# Side-chain edits in a minibinder for a GNAT family acetyltransferase

Target, a GNAT family acetyltransferase from Eubacteriales: MRERKKEMNVISIKKHPEYKDRAIKYFQSKWASKNSMKVYEDCITNCITTSNPLPQWYLLMDNDNIIGCAGLITNDFISRMDLYPWVCAVYIEKEYRGNAYGSILLEQAKKDAKEGGFPHLYLCTDHIGYYEKYGFQYIGTGYHPWGDNSRIYGITL

Starting minibinder, 65 residues: MTREEIVARVRRTADDFGLDATDDMIERAADAAEQEGTYPFVVFGVSAIDFYVKEKLEDLLEEAR

Computed backbone of the complex, before any changes:
């Protein structure tokens, strides 16, 4: 039997707090250093109780398997603090890449940012050519507190 | 970055993420960073090059098992 593309689901932790502990472990496994574990625990835990539209944290699910993540936050550690909100923490497991699954997370972030009342959505990356395919436009360079810079992309919602 | 700066950055990344990389793995990750050096998605709390290095070191450690 030819296996059709399995139905991928996006889980927002704010809307589905039963996924909190799994999300914390997943985000920690991708992003945390030895000294930053509490950052991910705290930011995910506190999205659940706030009435603010930000932050939101997402898991991309292949049935019950976590295959990716993303976040929608106020600022992604970048000098343009006048711009918000930002997509951050976009990850797709290597064996799932090349299938445009990152776009599923981007579309969810766009939807939630629009529903939250934000007219724009931003992200920062070193990549050229990928996000343009999804309607993002390059708007300039931003600077991180650790000394690197990034390209900033934005989209009108 | 010079080669020495890249190697030092790779070693710091291995230490920061608790990866028990051998000297050979450090040199191979530094080679990769010099050649391709970018993460195609959006990072969080870590620089794009350091995350690229982290993933490369993880691949090398997995290959060694």

The site includes a hydrophobic pocket lined by target Trp31, Tyr40, Trp57, Ile73, Phe77 and Cys88, with exposed backbone at Ala89 and Val90. Around it lie the target's Lys30, Lys34, Asp126 and Asp148. The binder lays a loop across this site, flanked by its first and third helices.

Every structure and every statement about binding here comes from computation, not measurement. Each candidate edits the best design so far, called the reference, and is compared with it.

Candidate 1. Following the edits aspartate 16 to tyrosine and phenylalanine 44 to alanine, the target is predicted to be bound less well than by the reference. In the binder's loop, Phe44 fills the pocket and hydrogen-bonds through its backbone to target Tyr40. Ala44 instead meets target Ala89 and Val90, and the pose shifts. In the first helix, Tyr16 trades a backbone bond with target Lys34 for contacts with Trp31 and Ser33. Binder Asp15 loses its salt bridge to target Lys34, while binder Arg12 gains one to Asp148. Removing the ring from the pocket is a likely cause, although the edits are not separated.

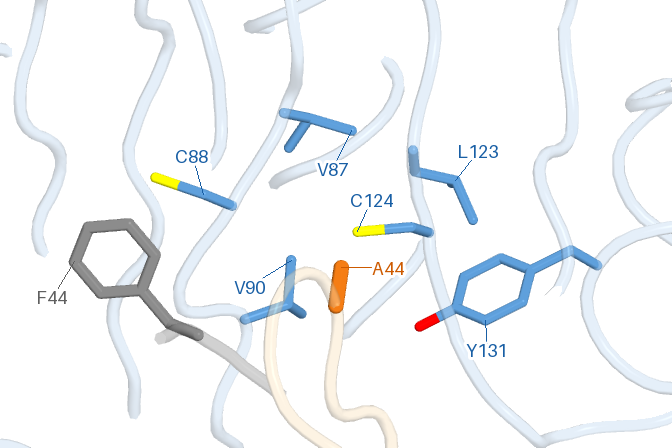
Phenylalanine 44 to alanine near target Cys88, Val90, Leu123 and Tyr131, with the old binder laid onto the new pose, the old side chain gray, the new one orange and target residues blue. Dashes in these pictures mark polar contacts in a single prediction; the text goes by what most predictions agree on, which may be fewer bonds.

Candidate 2. Editing tyrosine 39 to phenylalanine and glutamate 55 to lysine presumably makes the binder superior to the reference in predicted binding. Loop residue 39 moves from grazing target Tyr91 and Arg97 to grazing Thr125 and Asp126. In the third helix, Lys55 keeps a hydrogen bond to target Tyr91 and packs against it, but gives up the glutamate's contact with Lys94 and salt bridge to Arg97. It also sits near the like charge of target Lys30. These contacts do not explain the gain, and neither edit can be credited alone. Both are carried forward.

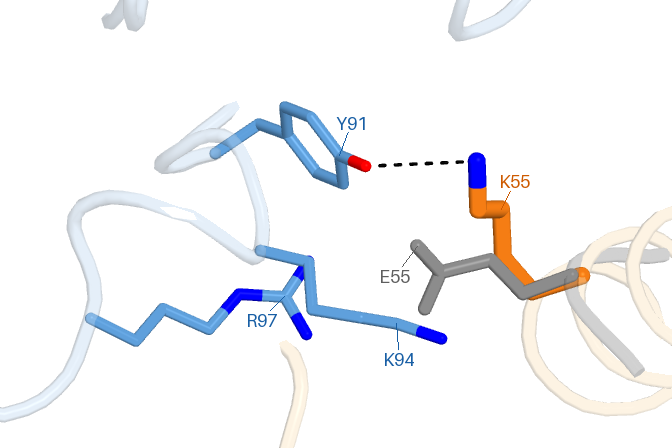
Glutamate 55 to lysine, with target Tyr91, Lys94 and Arg97.

Candidate 3. The variant with phenylalanine 44 to isoleucine is predicted to lower affinity. Ile44 keeps the backbone bond to target Tyr40 and much of the packing, adding Trp31 but losing Cys43 and Ile73. A shorter, branched side chain probably fills this aromatic-rich pocket less completely than a flat ring does.

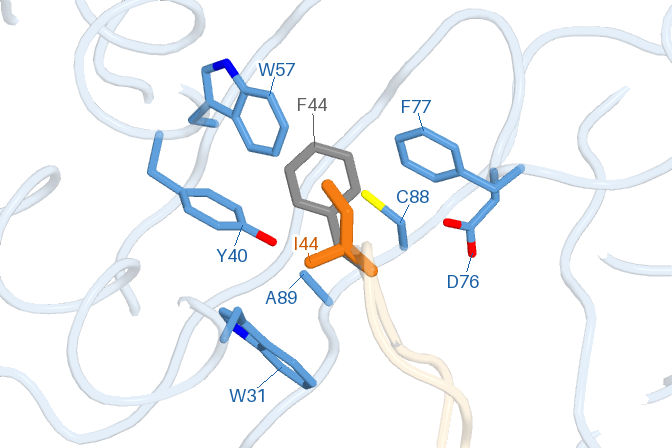
Phenylalanine 44 to isoleucine, with target Trp31, Tyr40, Trp57 and Phe77.

Candidate 4. Changing aspartate 16 to glutamate and phenylalanine 17 to tyrosine brings a decline in predicted binding. Glu16 retains the backbone bond with target Lys34. Tyr17 still rests on target Ala32 and Ser33 and adds a hydrogen bond to the backbone of Trp31. The contacts offer no reason for the decline, but they show that an added hydrogen bond need not mean a better design.

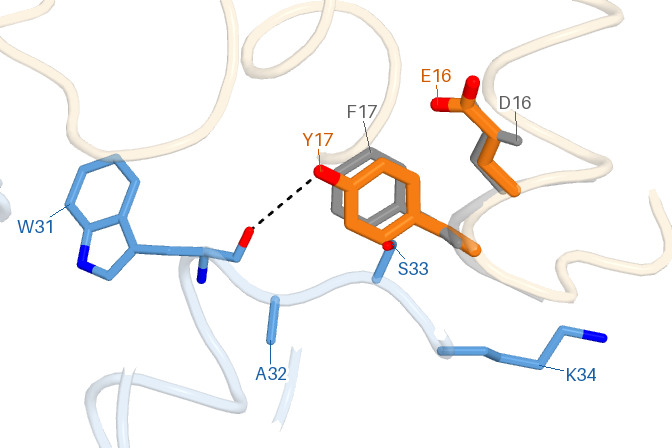
Aspartate 16 to glutamate and phenylalanine 17 to tyrosine, with target Trp31, Ala32, Ser33 and Lys34.

Candidate 5. After phenylalanine 17 to leucine and phenylalanine 44 to methionine, the target is expected to be bound far less well than by the reference. No reliable pose emerges, so the new contacts are unknown. The edits remove both the ring lying on target Ala32 and Ser33 and the ring in the pocket. The result fits a preference for phenylalanine at binder position 44, though Leu17 may contribute.

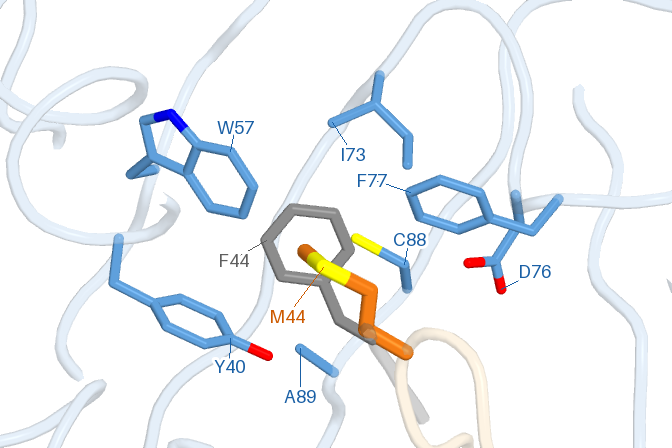
Phenylalanine 44 to methionine, with target Tyr40, Trp57, Ile73 and Phe77.

Candidate 6. In modelled binding, lysine 55 to methionine leaves the binder about on par with the reference. Met55 only brushes target Tyr91, giving up the lysine's hydrogen bond and packing, but it also removes the positive charge near target Lys30. These effects may cancel, or both may be small. The reference keeps Lys55.

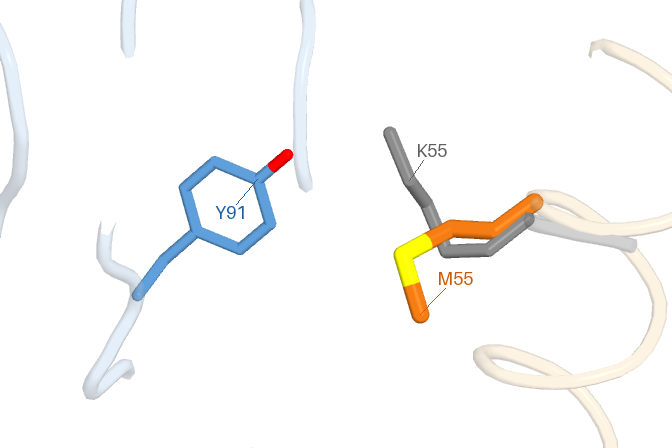
Lysine 55 to methionine, with target Tyr91.

Candidate 7. The variant with proline 40 to threonine and valine 46 to tryptophan is predicted to lower affinity sharply. In the reference loop, Pro40 lies against target His127 and Val46 against target Trp31. The variant cannot be placed with confidence. Threonine may loosen a loop that proline restrains, or tryptophan may be too large for the valine's space.

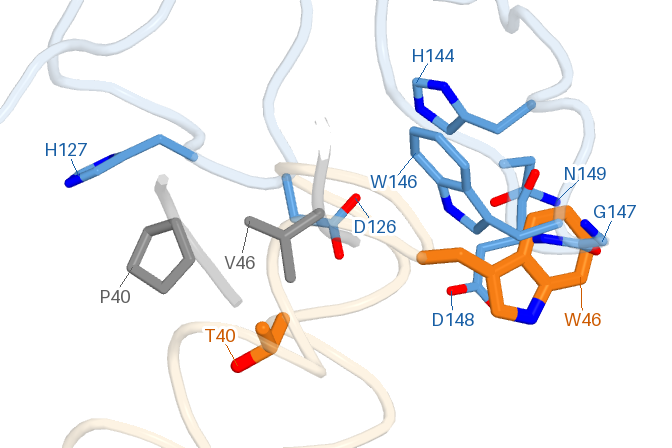
Proline 40 to threonine and valine 46 to tryptophan, laid onto the earlier design's pose, with target His127, His144, Trp146 and Asp148.

Candidate 8. Introducing valine 42 to tryptophan and isoleucine 49 to tyrosine produces a steep decline in predicted binding, with no dependable pose. Binder Val42 nestles among target Cys88, Val90, Leu123 and Tyr131 while its backbone pairs with Ala89 and Val90. Binder Ile49, in the third helix, only skims target Asp148. Crowding at the enclosed valine seems the likelier cause, since a larger side chain could push the paired backbones apart.

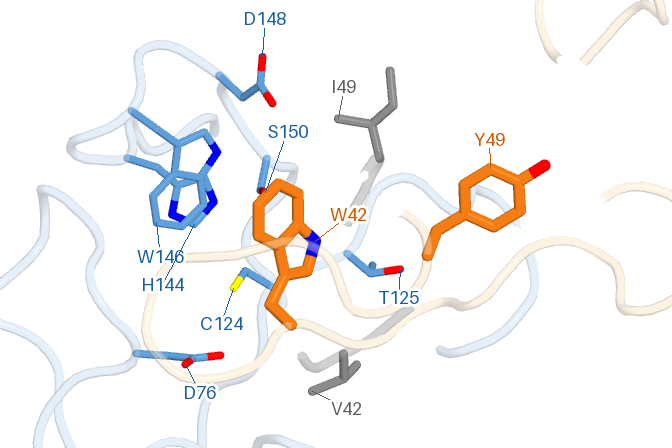
Valine 42 to tryptophan and isoleucine 49 to tyrosine, with target Cys124, Thr125, His144 and Asp148.

Candidate 9. Following glycine 45 to valine, the target is predicted to be bound far less well than by the reference. Binder Gly45, next to Phe44, makes only glancing contact with target Tyr40 and Phe77, yet this edit alone leaves the pose uncertain. The loop probably needs either the space or the backbone angles that glycine allows.

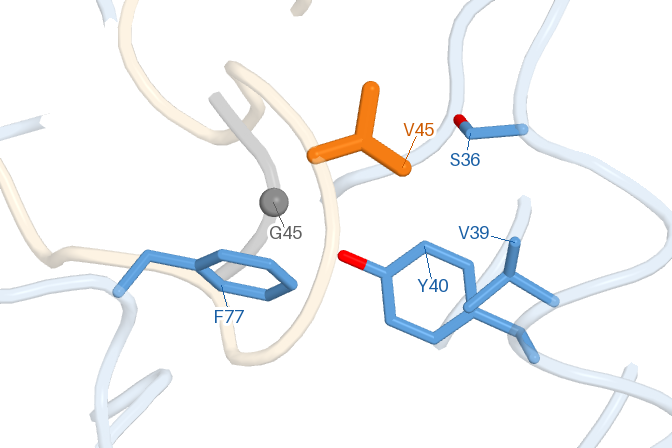
Glycine 45 to valine, with target Ser36, Val39, Tyr40 and Phe77.

Candidate 10. Editing valine 42 to methionine and phenylalanine 51 to leucine makes the binder far inferior to the reference in predicted binding. No trustworthy complex results. Methionine is longer than the valine that fits beside target Val90 and Leu123. Leucine removes a third-helix ring that packs against target Trp31 and Tyr91. Either change could spoil the fit.

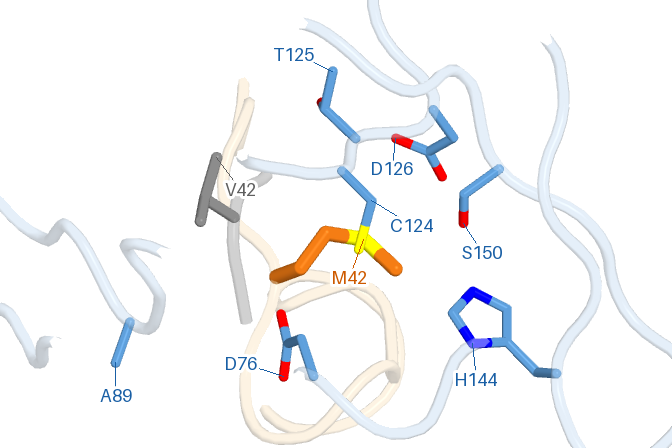
Valine 42 to methionine, with target Ala89, Cys124, Thr125 and His144.

Candidate 11. The variant with valine 42 to methionine and lysine 54 to aspartate is computed to lower affinity greatly, again without a settled pose. Binder Lys54, in the third helix, hydrogen-bonds to the backbone of target Ser29 and Lys30, and aspartate cannot donate such bonds. Every candidate that enlarges Val42 also fares badly, which suggests limited room there, although each carries a second edit.

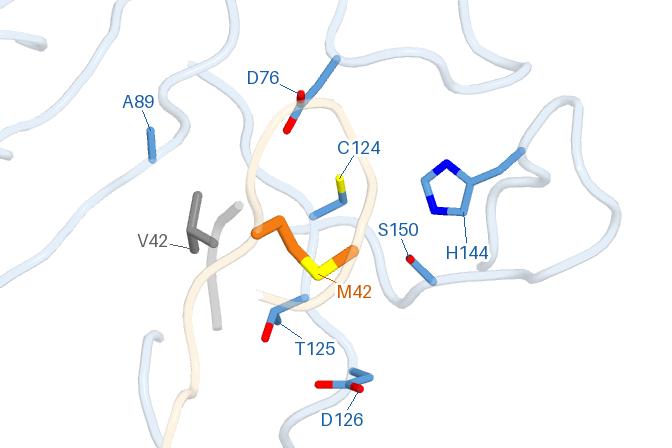
Valine 42 to methionine, with target Asp76, Ala89, Cys124 and Thr125.

Candidate 12. Changing valine 43 to tryptophan and lysine 54 to arginine brings a large decline in predicted binding. Binder Val43 packs against target Trp31 and shares a backbone hydrogen bond with Ala89. The variant has no convincing pose. Arginine preserves the charge and donor ability of lysine, so the bulk of tryptophan is the more plausible cause, though this is not isolated.

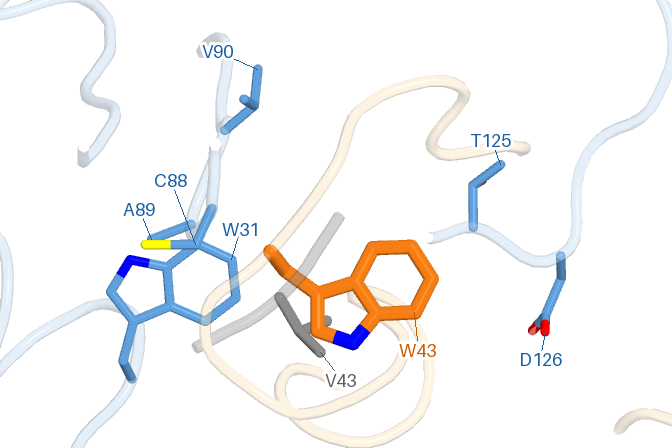
Valine 43 to tryptophan, with target Trp31, Cys88, Ala89 and Val90.

Candidate 13. After proline 40 to valine and lysine 54 to alanine, the target is expected to be bound far less well than by the reference, and the placement is unresolved. The edits remove the proline ring against target His127 and the amine that reaches the backbone of target Ser29 and Lys30. Both binder positions may matter, but neither is edited alone.

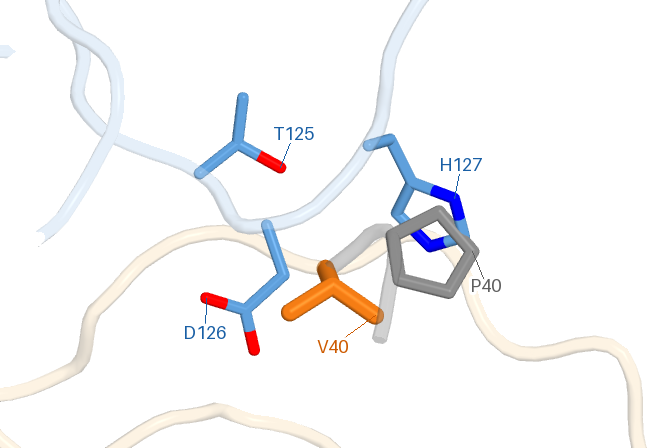
Proline 40 to valine, with target Thr125, Asp126 and His127.

Candidate 14. In modelled binding, phenylalanine 39 to arginine with phenylalanine 41 to alanine makes the binder far inferior to the reference. No firm pose is found. Binder Phe39 lightly touches target Thr125 and Asp126, and binder Phe41 bonds to Thr125 through its backbone, which alanine could also do. The contacts therefore explain little, and the rings may instead help hold the loop in shape.

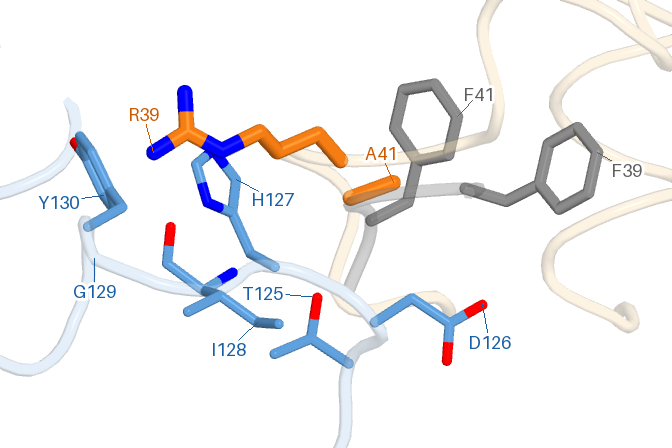
Phenylalanine 39 to arginine and phenylalanine 41 to alanine, laid onto the earlier design's pose, with target Thr125, Asp126, His127 and Tyr130.

Candidate 15. The variant with arginine 9 to glutamate is predicted to lower affinity sharply. Arg9, in the binder's first helix, forms a salt bridge with target Asp148, whereas Glu9 makes no lasting contact with the target. The charge reversal probably turns attraction into repulsion at this acidic edge of the site.

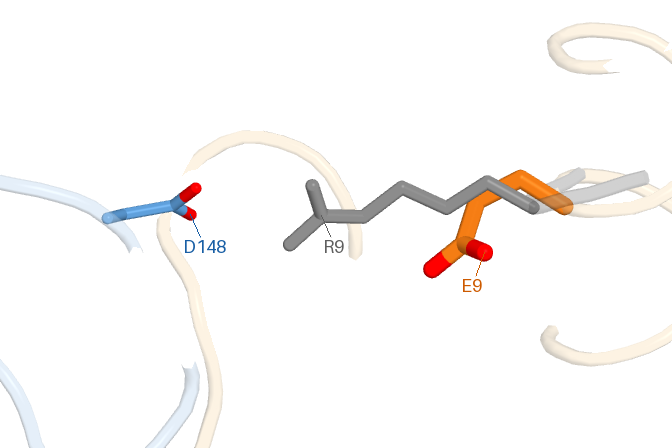
Arginine 9 to glutamate, with target Asp148.

Candidate 16. Introducing alanine 48 to lysine yields an improvement in predicted binding. Ala48, in the binder's third helix, has no consistent contact with the target. Lys48 lies along target Thr125 and Asp126, forms a salt bridge with Asp126, and hydrogen-bonds to Ser150 and the backbone of Asn149. Binder Phe39 also gains a backbone bond to target Asp126. The long, positive side chain appears to reach an acidic, polar patch that alanine cannot. This candidate becomes the reference.

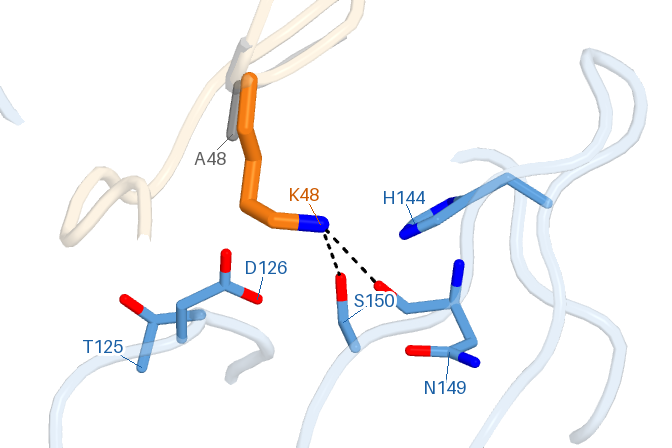
Alanine 48 to lysine, with target Thr125, Asp126, Asn149 and Ser150.

Candidate 17. Following valine 43 to tyrosine, the target is predicted to be bound far less well than by the reference. The valine's fit against target Trp31 and Ala89 gives way to an uncertain pose. This edit stands alone and agrees with the tryptophan in candidate 12, suggesting that binder position 43 has no room for a large aromatic ring.

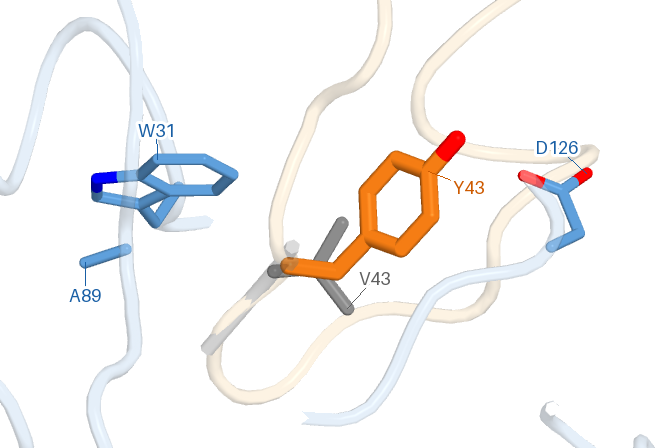
Valine 43 to tyrosine, with target Trp31, Ala89 and Asp126.

Candidate 18. Editing aspartate 16 to serine and lysine 55 to methionine presumably makes the binder superior to the reference in predicted binding. Ser16 keeps the backbone bond with target Lys34. Met55 gives up the hydrogen bond to target Tyr91 and removes the like charge near Lys30. The methionine edit makes little difference in candidate 6, which points toward serine, but that comparison lacks binder Lys48. The contacts do not settle the cause. Both edits are kept.

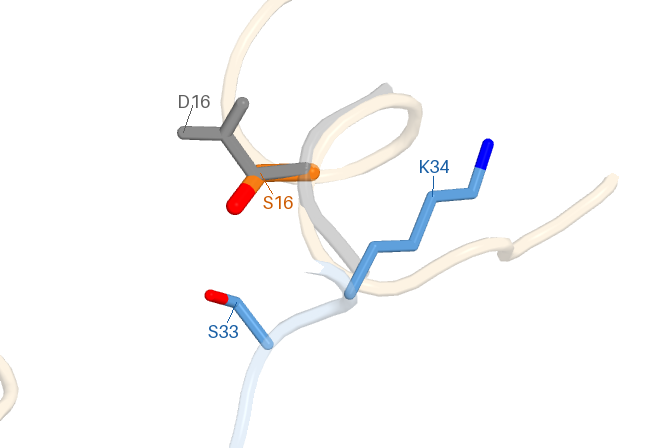
Aspartate 16 to serine, with target Ser33 and Lys34.

Candidate 18 is the best design overall, differing from the start at Ser16, Phe39, Lys48 and Met55. Its interface is modelled with confidence, and its predicted binding is far better than that of the starting design.

Final sequence: MTREEIVARVRRTADSFGLDATDDMIERAADAAEQEGTFPFVVFGVSKIDFYVKMKLEDLLEEAR

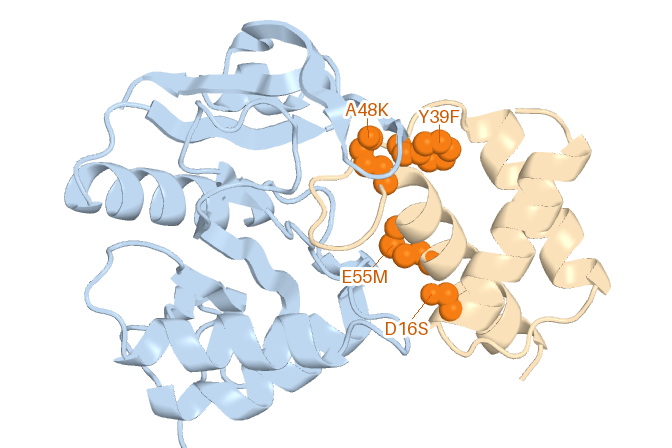
The final complex, with the target pale blue, the binder pale orange and side chains that differ from the start as orange spheres.

For this target, the predictions favor a closely fitted hydrophobic loop in the binder. Phe44 fills the pocket, Gly45 stays free of a side chain, and compact Val42 and Val43 pair their backbones with target Ala89 and Val90. Binder Pro40 on target His127, Phe17 on Ala32 and Ser33, and Phe51 on Trp31 and Tyr91 also seem worth keeping, though the evidence comes only from paired edits.

Around that core, the predictions favor lysine at binder position 48, facing target Asp126, and retaining Lys54 against the backbone of target Ser29 and Lys30. Binder position 16 contacts the target through its backbone and accepts serine, while position 55 needs no charge. The predictions disfavor smaller, non-aromatic residues at binder position 44, added bulk at positions 42, 43 and 45, and a negative charge at position 9 near target Asp148.